Side-chain replacements in a minibinder against glucose 1-dehydrogenase

The starting design is an 86-residue minibinder that lays its second and third helices against glucose 1-dehydrogenase from the TACK group, helped by a loop and its fourth helix. All structures and outcomes here are computed predictions, and none comes from an experiment.

Target sequence: MKLEDKVALVTGAGIGIGKAIALELAKKGADVAVNYLKSEKGALEVVNEIKKSGRDAFAIRADVTDETQVKNMIQETVGKLGRLDILVNNAGVIERTPLEDIKIEEWDRVMDINLRGPFLCTLYAGRHMIENGGGNIVNISSIAALNPDIYMGAYSVSKAALNMFSEVTAVEWAGYNIRVNSVCPGPVETDMIKKAFNTPELLEARLKAIPNHRMSQPEDIAKVVSFLASDDASNITGEHIIVDGASSRSMYFLINQLSK

Starting binder sequence: GFDEWVNALASVDPAKAFIAMAQFALKKGTPEALIVFHYLGDMAEDFDGDEDKDDDAPKKVVRKIMKELQKVLTDDELDALAAAVQ

Predicted structure:
């Protein structure tokens, strides 16, 4: 298995893309620390599924914006699973507020979770990796880092900053056998999308804005993360991999997002 | 008025509210309404991604969408929308 004997920590892994990443890394042979903040039930389900597959896992509640909790989470991952080879910074928040109406607290919350959180996790995981022969870090960004969407100013700024942070750490830590890359998802088919766009008419209308007429599944993102974390990606570092069915390259998609 | 429309849509399952709002925007069919239709899709996607959602999150989302819908639907259409979710 591509990730046999590796240990991964995935932040925000109790739901959505983070859950799919944790399951995929385990499918490829990793043991996984499953971080959550509020999605305890989801995190425990992920842990149970990983253990049924024959890998080890545990769930850990930590707020990625809290330095002490992050430090303790890294220590506990190493303590329980023996090492830390792969960090996936996936925890994040989206706020949609017209820029002229945004409250400072809302701006600060987005920056704190989406940028400072990955910084704290990377600092403590990276120190461990430096001392222990290397590792791989994957940051879950967004196409909004590259092509801003209306009412997502704080989010877009936070993800653009995360992309630059990925480049900085990739350059500085290359000599320590640490690779750092980001993944930029586009539209992802969530449970609410499946429920809310469940007729052919609604679904077809939604998909018109996507060049290949499909949304990414969480697994589409997870497979790219597992590739980047593996030796198959051994000379890929400092990159930003777009996984979006070409949505960020379409003039029609851009026109829809700019027309508000 | 506006608060009554928001309350009606927030009183039902979020998926039902999204369906009704999406159907009315798509049926209206003007370029401006189709922009709101796509915004609805983005908001629905975001709804599942927020781990920190509180009990008020559905009403907050409905309110944001209704601010956009009232720019493109008439009051009669908004009344019909609110009635359709009951």
């Amino acid at each position: 298995m591509k990730l046999e004997d590796k240990v991964a920590l995935v932040t925000g892994a109790g739901i959505g893309i983070g859950k799919a990443i944790a399951l995929e890394l385990a499918k490829k042979g990793a043991d996984v620390a499953v971080n959550y903040l509020k999605s305890e039930k989801g995190a425990l389900e992920v842990v149970n599924e990983i253990k049924k597959s024959g890998r080890d896992a545990f769930a850990i509640r930590a707020d990625v914006t809290d330095e002490t909790q992050v430090k303790n989470m890294i220590q506990e991952t190493v303590g329980k699973l023996g090492r830390l080879d792969i960090l996936v910074n996936n925890a994040g928040v989206i706020e949609r507020t017209p820029l002229e109406d945004i409250k400072i607290e809302e701006w600060d919350r987005v920056m704190d979770i989406n940028l400072r959180g990955p910084f704290l996790c990377t600092l403590y995981a990276g120190r461990h990796m430096i001392e222990n022969g290397g590792g791989n870090i994957v940051n879950i960004s967004s196409i909004a880092a590259l092509n801003p969407d209306i009412y997502m100013g704080a989010y877009s700024v936070s993800k653009a900053a995360l992309n630059m942070f990925s480049e900085v750490t990739a350059v500085e830590w290359a000599g320590y056998n640490i690779r750092v890359n980001s993944v930029c998802p586009g539209p992802v088919e969530t449970d609410m999308i499946k429920k809310a766009f469940n007729t052919p008419e609604l679904l077809e209308a939604r998909l018109k804005a996507i060049p290949n007429h499909r949304m990414s599944q969480p697994e589409d993102i997870a497979k790219v993360v597992s590739f980047l974390a593996s030796d198959d990606a051994s000379n890929i570092t400092g990159e930003h991999i777009i996984v979006d069915g070409a949505s960020s390259r379409s003039m029609y998609f851009l026109i829809n997002q700019l027309s508000k | 008025g506006f608060d009554e429309w928001v309350n009606a849509l927030a009183s039902v399952d979020p998926a039902k509210a999204f369906i009704a709002m999406a159907q009315f925007a798509l049926k209206k069919g003007t370029p401006e309404a189709l922009i709101v239709f796509h915004y609805l899709g983005d908001m629905a996607e975001d709804f599942d991604g927020d781990e920190d959602k509180d009990d008020d999150a559905p009403k907050k989302v409905v309110r944001k969408i209704m601010k956009e819908l009232q720019k493109v639907l008439t009051d009669d259409e908004l009344d019909a929308l609110a009635a359709a979710v009951q």

The binder's Phe18, Ile19, Ala22, Leu26 and Phe37 cover a largely nonpolar patch that includes target Met192, Ala196, Phe197 and Leu202. Nearby, binder Asp42 and Glu45 pair with target Arg206, and binder Asp46 with target Arg96. Each variant is made from and compared with the reference, meaning the best binder so far.

1. What happens with Phe37Gln and Asp52Ala together? The variant is predicted to bind more weakly. In the reference, binder Phe37 rests against target Phe197, Leu202, Ala205 and Arg206, while binder Asp52 forms a salt bridge with target Arg109. Losing either the ring or the charge could matter, but the variant cannot be placed reliably.

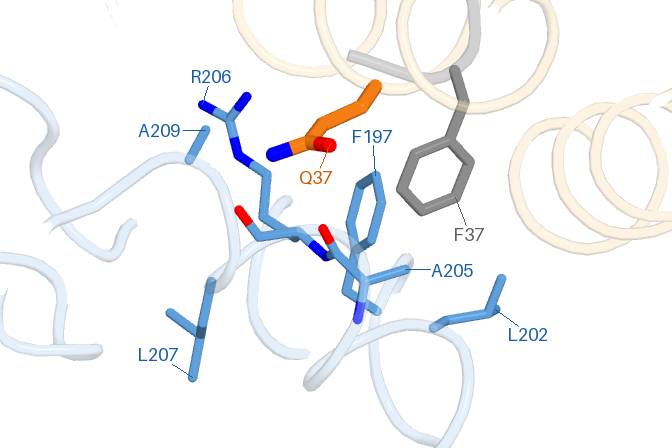
Phe37Gln is laid onto the reference pose near target Phe197, Leu202 and Arg206, with the old side chain gray, the new one orange and target residues blue. Each close-up shows one of several predicted models, with close polar atoms joined by dashes; a bond that most other predictions lack is treated as absent in the text.

2. How do Ile35Arg, His38Gly and Glu68Gln fare? Predicted binding is essentially unchanged, so the reference stays. Binder position 35 makes no lasting contact either way, and position 38 hydrogen-bonds to target Arg206 through its backbone, which glycine preserves. Binder Gln68 loses the hydrogen bond to target Tyr151, perhaps offset by new contacts elsewhere with target Arg96.

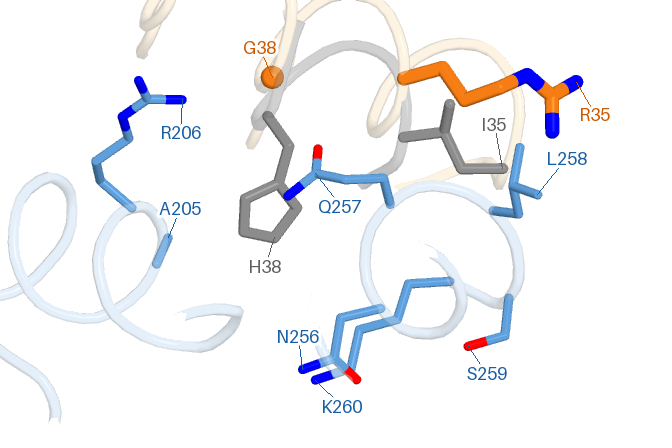
His38Gly and Ile35Arg appear with target Ala205, Arg206 and Leu258.

3. What follows from Asp46Glu, Asp48Glu and Asp50Thr? The modelled interaction gets weaker. The three aspartates engage target Arg96, the stretch from Thr190 to Met192, and Arg109, respectively. Glutamate keeps the charge but adds length, which may spoil close polar contacts, though no dependable pose emerges to show which replacement matters.

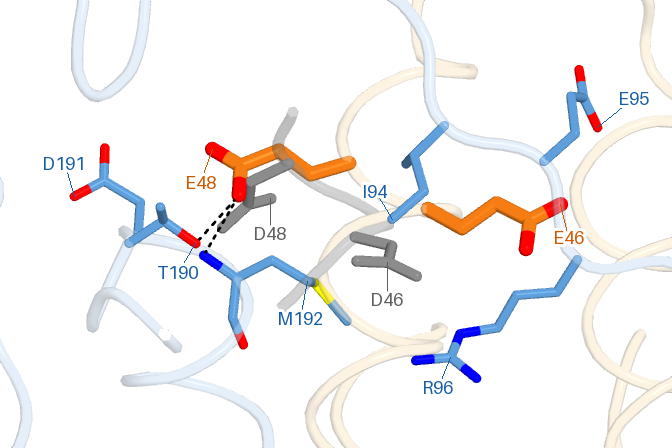
Asp48Glu and Asp46Glu are shown with target Ile94, Arg96 and Thr190 to Met192.

4. And Asp48Ile alone? It is predicted to diminish binding. Binder Asp48 hydrogen-bonds to target Thr190 and the backbone of target Asp191 and Met192. An isoleucine side chain can make none of these bonds, a likely explanation even though the new placement is uncertain.

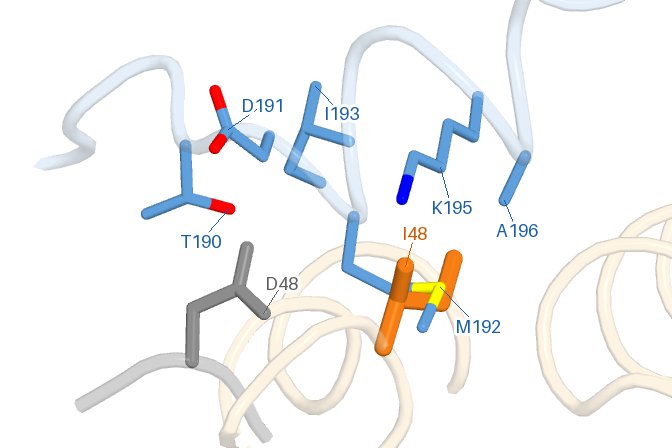
Asp48Ile is overlaid on the reference pose beside target Thr190, Asp191 and Met192.

5. What do Phe18Trp, Ile19Asp and Ala22Trp do on the second helix? They are predicted to destabilize the complex. The original side chains cover target Met192, Ala196, Phe197 and Leu202. Bulky rings may crowd this patch, and a charge would be costly to bury there, but without a settled pose both remain guesses.

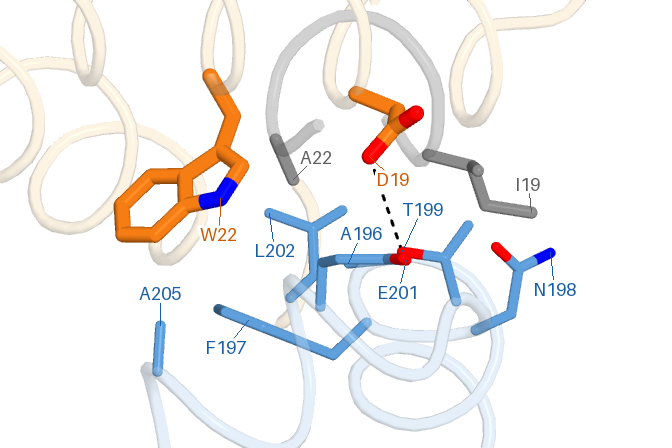
Ala22Trp and Ile19Asp are drawn with target Ala196, Phe197 and Leu202.

6. How does the interface respond to Gly41Glu? This variant is predicted to bind far more weakly. Binder Gly41 only grazes target Ile193, Phe197 and Arg206. No clear pose is found with glutamate, but glycine's small size plausibly lets the third helix approach closely.

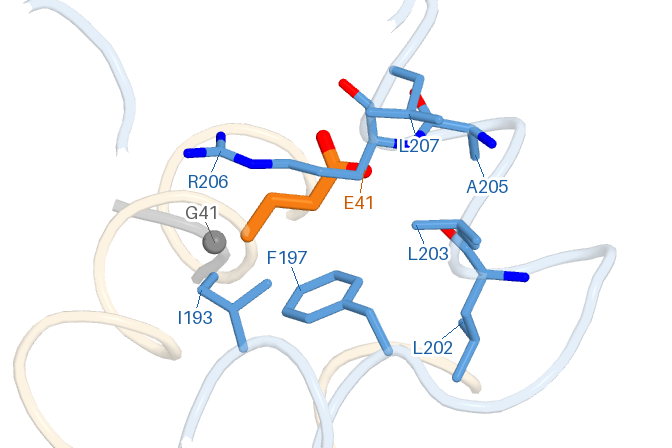
Gly41Glu is superimposed on the reference pose among target Ile193, Phe197 and Arg206.

7. What about Phe37Leu, Gly41Phe and Glu68Gln? The modelled interaction weakens, and the binder's placement is unresolved. Binder positions 37 and 41 both face target Phe197 and Arg206 in the reference, so shrinking one and enlarging the other may upset the fit. Glu68Gln appeared in a neutral variant earlier, making it a less likely cause.

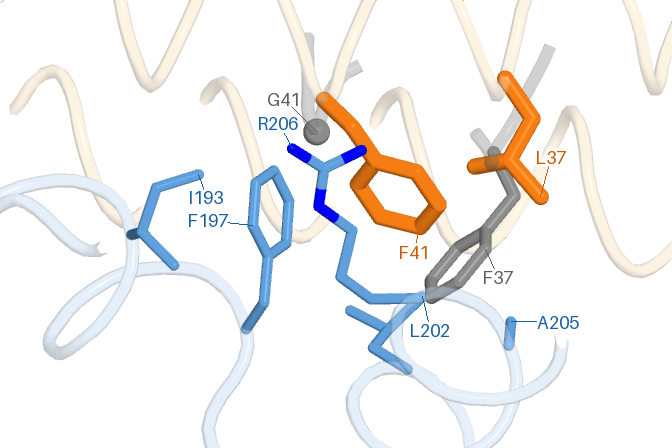
Gly41Phe and Phe37Leu appear with target Ile193, Phe197, Leu202 and Arg206.

8. What comes of Ile19Asn? It is predicted to boost binding, and this variant becomes the reference. Isoleucine simply leans on target Ala196. Asparagine keeps that contact and adds hydrogen bonds to the same residue's backbone and to target Asn198, suggesting that this edge of the nonpolar patch suits a small, neutral polar group.

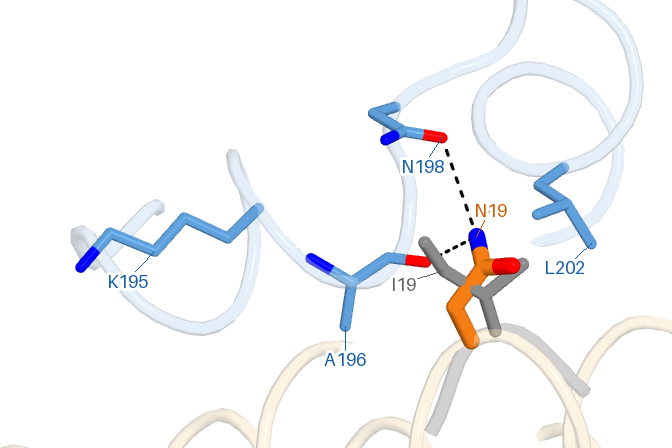
Ile19Asn is shown beside target Ala196 and Asn198.

9. Where do Phe18Leu, Asp46Val and Glu51Phe lead? Modelled binding stays about level, and none is kept. Binder Leu18 still covers target Met192, while binder Val46 gives up the salt bridge to target Arg96. Binder Phe51 trades hydrogen bonds with the target backbone for packing against target Leu37, Val64 and Ile113. Gains and losses may cancel.

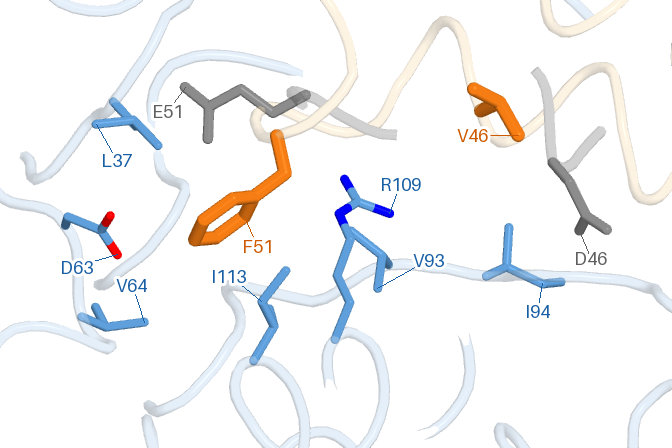
Glu51Phe and Asp46Val are drawn with target Leu37, Val64, Ile94 and Ile113.

10. What is the effect of Phe47Tyr, Asp50Met and Lys53Ala? Together they are predicted to stabilize the complex, and all are carried forward. Binder Tyr47 retains the contact with target Met192, and binder Ala53 sheds only a glancing touch on target Lys38. Binder Asp50 lay near target Glu95 in the outgoing reference, whereas methionine brushes target Ile94. Relief of charge repulsion is plausible, but no replacement is tested alone.

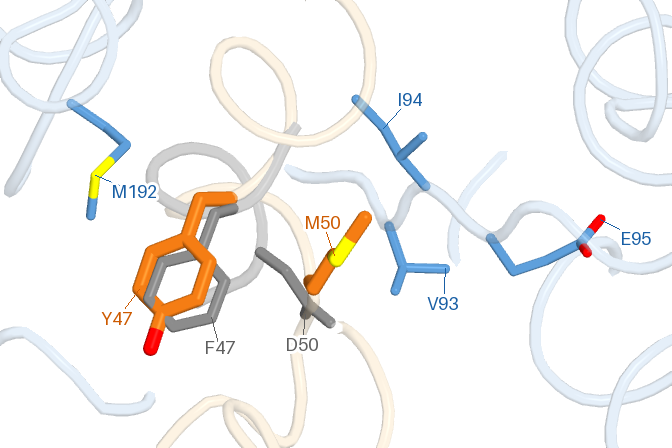
Asp50Met and Phe47Tyr appear with target Ile94, Glu95 and Met192.

11. How do Glu45Trp and Asp46Trp compare? The modelled interaction gets much weaker. Binder Glu45 hydrogen-bonds to the backbone of target Val188 and pairs with target Arg206, while binder Asp46 pairs with target Arg96. Both tryptophans instead lie against target Ile94, which apparently cannot make up for the lost salt bridges.

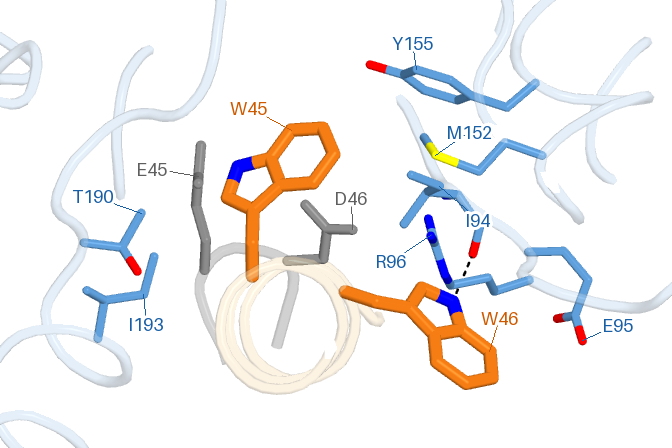
Glu45Trp and Asp46Trp are shown with target Ile94, Glu95, Arg96 and Ile193.

12. What if Glu45Phe comes with Glu51Ser and Asp52Glu? The combination is predicted to bind more weakly. Binder Phe45 still touches target Val188 and Ile193, but lacks glutamate's hydrogen bond and salt bridge. Binder residues 51 and 52 exchange their links to target Lys38 for contacts around target Gly92, so position 45 may be only part of the cause.

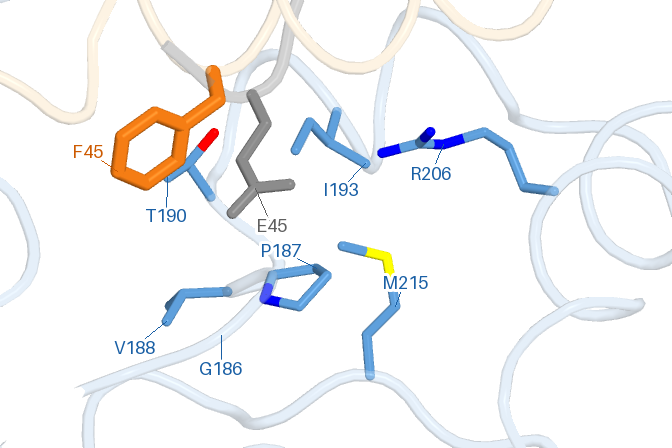
Glu45Phe is drawn among target Val188, Thr190, Ile193 and Arg206.

13. What results from Asn19Ile with Gly41Tyr? The pair is predicted to destabilize the complex greatly. Binder position 19 loses its hydrogen bonds. Binder Tyr41 packs against target Ile193, Phe197, Arg206 and Met215, yet the salt bridge from binder Glu45 to that arginine disappears. The ring may gain its contacts at the expense of a more valuable one.

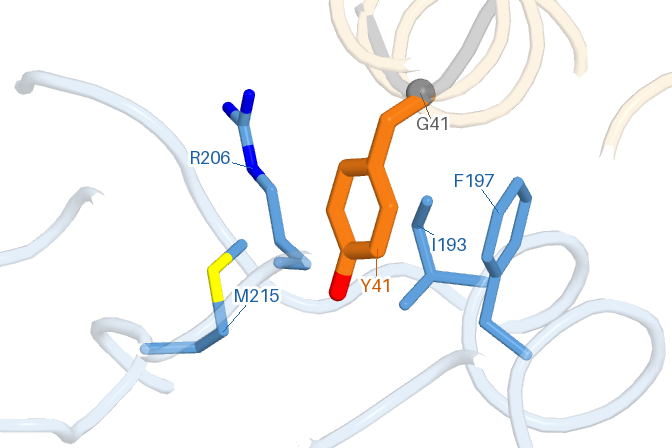
Gly41Tyr appears with target Ile193, Phe197, Arg206 and Met215.

14. And Asn19Tyr with Gly41Glu? These are predicted to diminish binding. Binder Tyr19 swaps hydrogen bonding for contact with target Ala196, Thr199 and Leu202. Binder Glu41 presses on target Phe197 and Arg206, and that arginine loses its bonds to binder His38 and Asp42. A side chain at position 41 again seems disruptive.

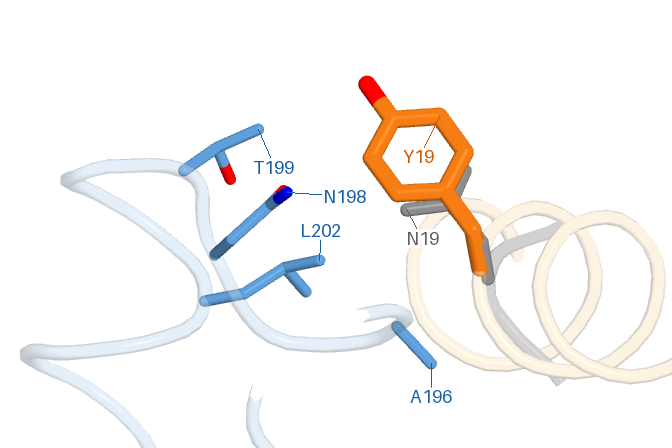
Asn19Tyr is shown near target Ala196, Asn198, Thr199 and Leu202.

15. What do Asn19Ser and Leu40Val bring? The variant is predicted to bind more tightly and becomes the reference. Binder Ser19 keeps the hydrogen bond to the backbone of target Ala196 but drops the one to target Asn198. Binder Val40, like leucine, only skims target Phae197. These contacts do not explain the gain.

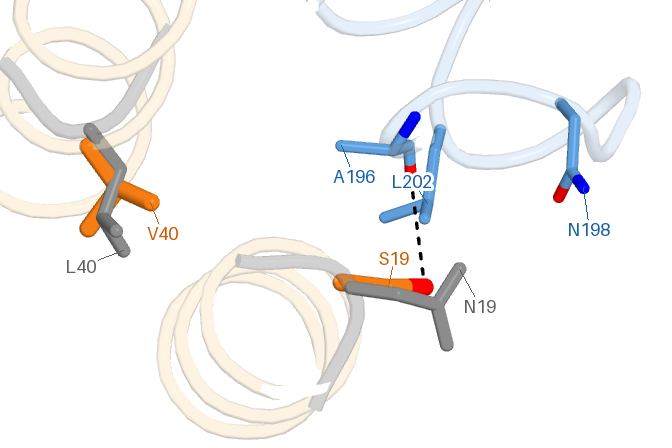
Asn19Ser and Leu40Val are drawn with target Ala196, Asn198 and Leu202.

16. How does Asp42Gln turn out? The modelled interaction becomes weaker, so aspartate stays. Binder Asp42 sits near the like-charged target Asp149 but bridges target Arg96 and Arg206. Glutamine turns that repulsion into a hydrogen bond while forfeiting the salt bridges, which appear to be worth more.

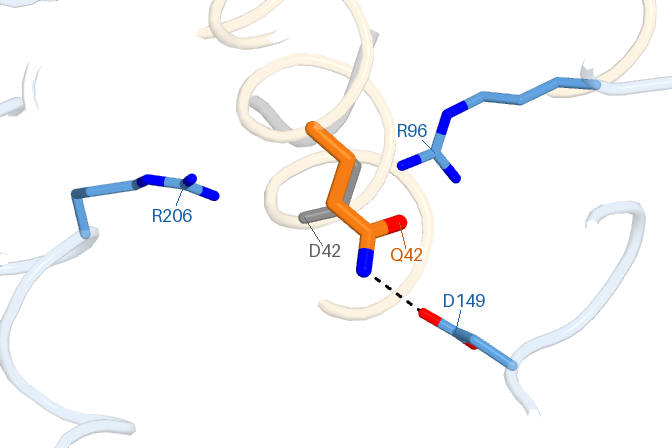
Asp42Gln appears with target Arg96, Asp149 and Arg206.

The best design overall is variant 15, predicted to bind far more tightly than the start. It carries Ile19Ser, Leu40Val, Phe47Tyr, Asp50Met and Lys53Ala.

Final binder sequence: GFDEWVNALASVDPAKAFSAMAQFALKKGTPEALIVFHYVGDMAEDYDGMEDADDDAPKKVVRKIMKELQKVLTDDELDALAAAVQ

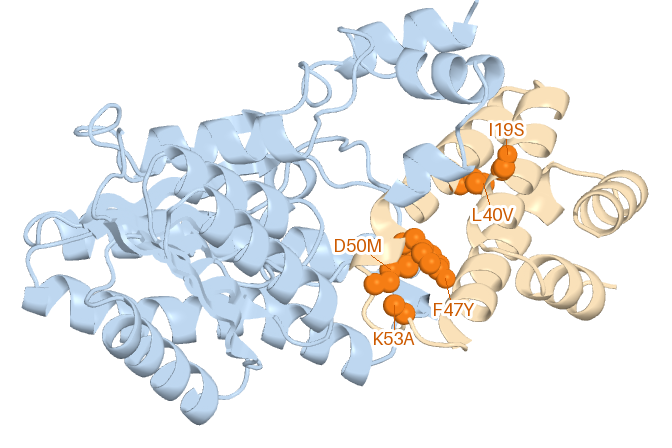
The whole final complex shows the target in pale blue and the binder in pale orange, with side chains that differ from the start as orange spheres.

What, then, does this target want? The predictions favor an acidic third helix, with binder Asp42 and Glu45 holding the target's Arg96 and Arg206 between them, while binder Asp46 seems more negotiable. They also favor keeping nonpolar cover, including binder Phe37, over target Phe197 and Leu202, although that residue is never changed alone. Binder position 19 does best with a small, neutral hydrogen-bonding side chain facing target Ala196, and an uncharged residue may suit position 50 near target Glu95. Binder Asp48 is preferred to isoleucine, though its early contacts do not persist in the final model. Above all, the predictions favor keeping binder Gly41 and avoiding replacements that crowd target Arg206 or strip away its acidic partners.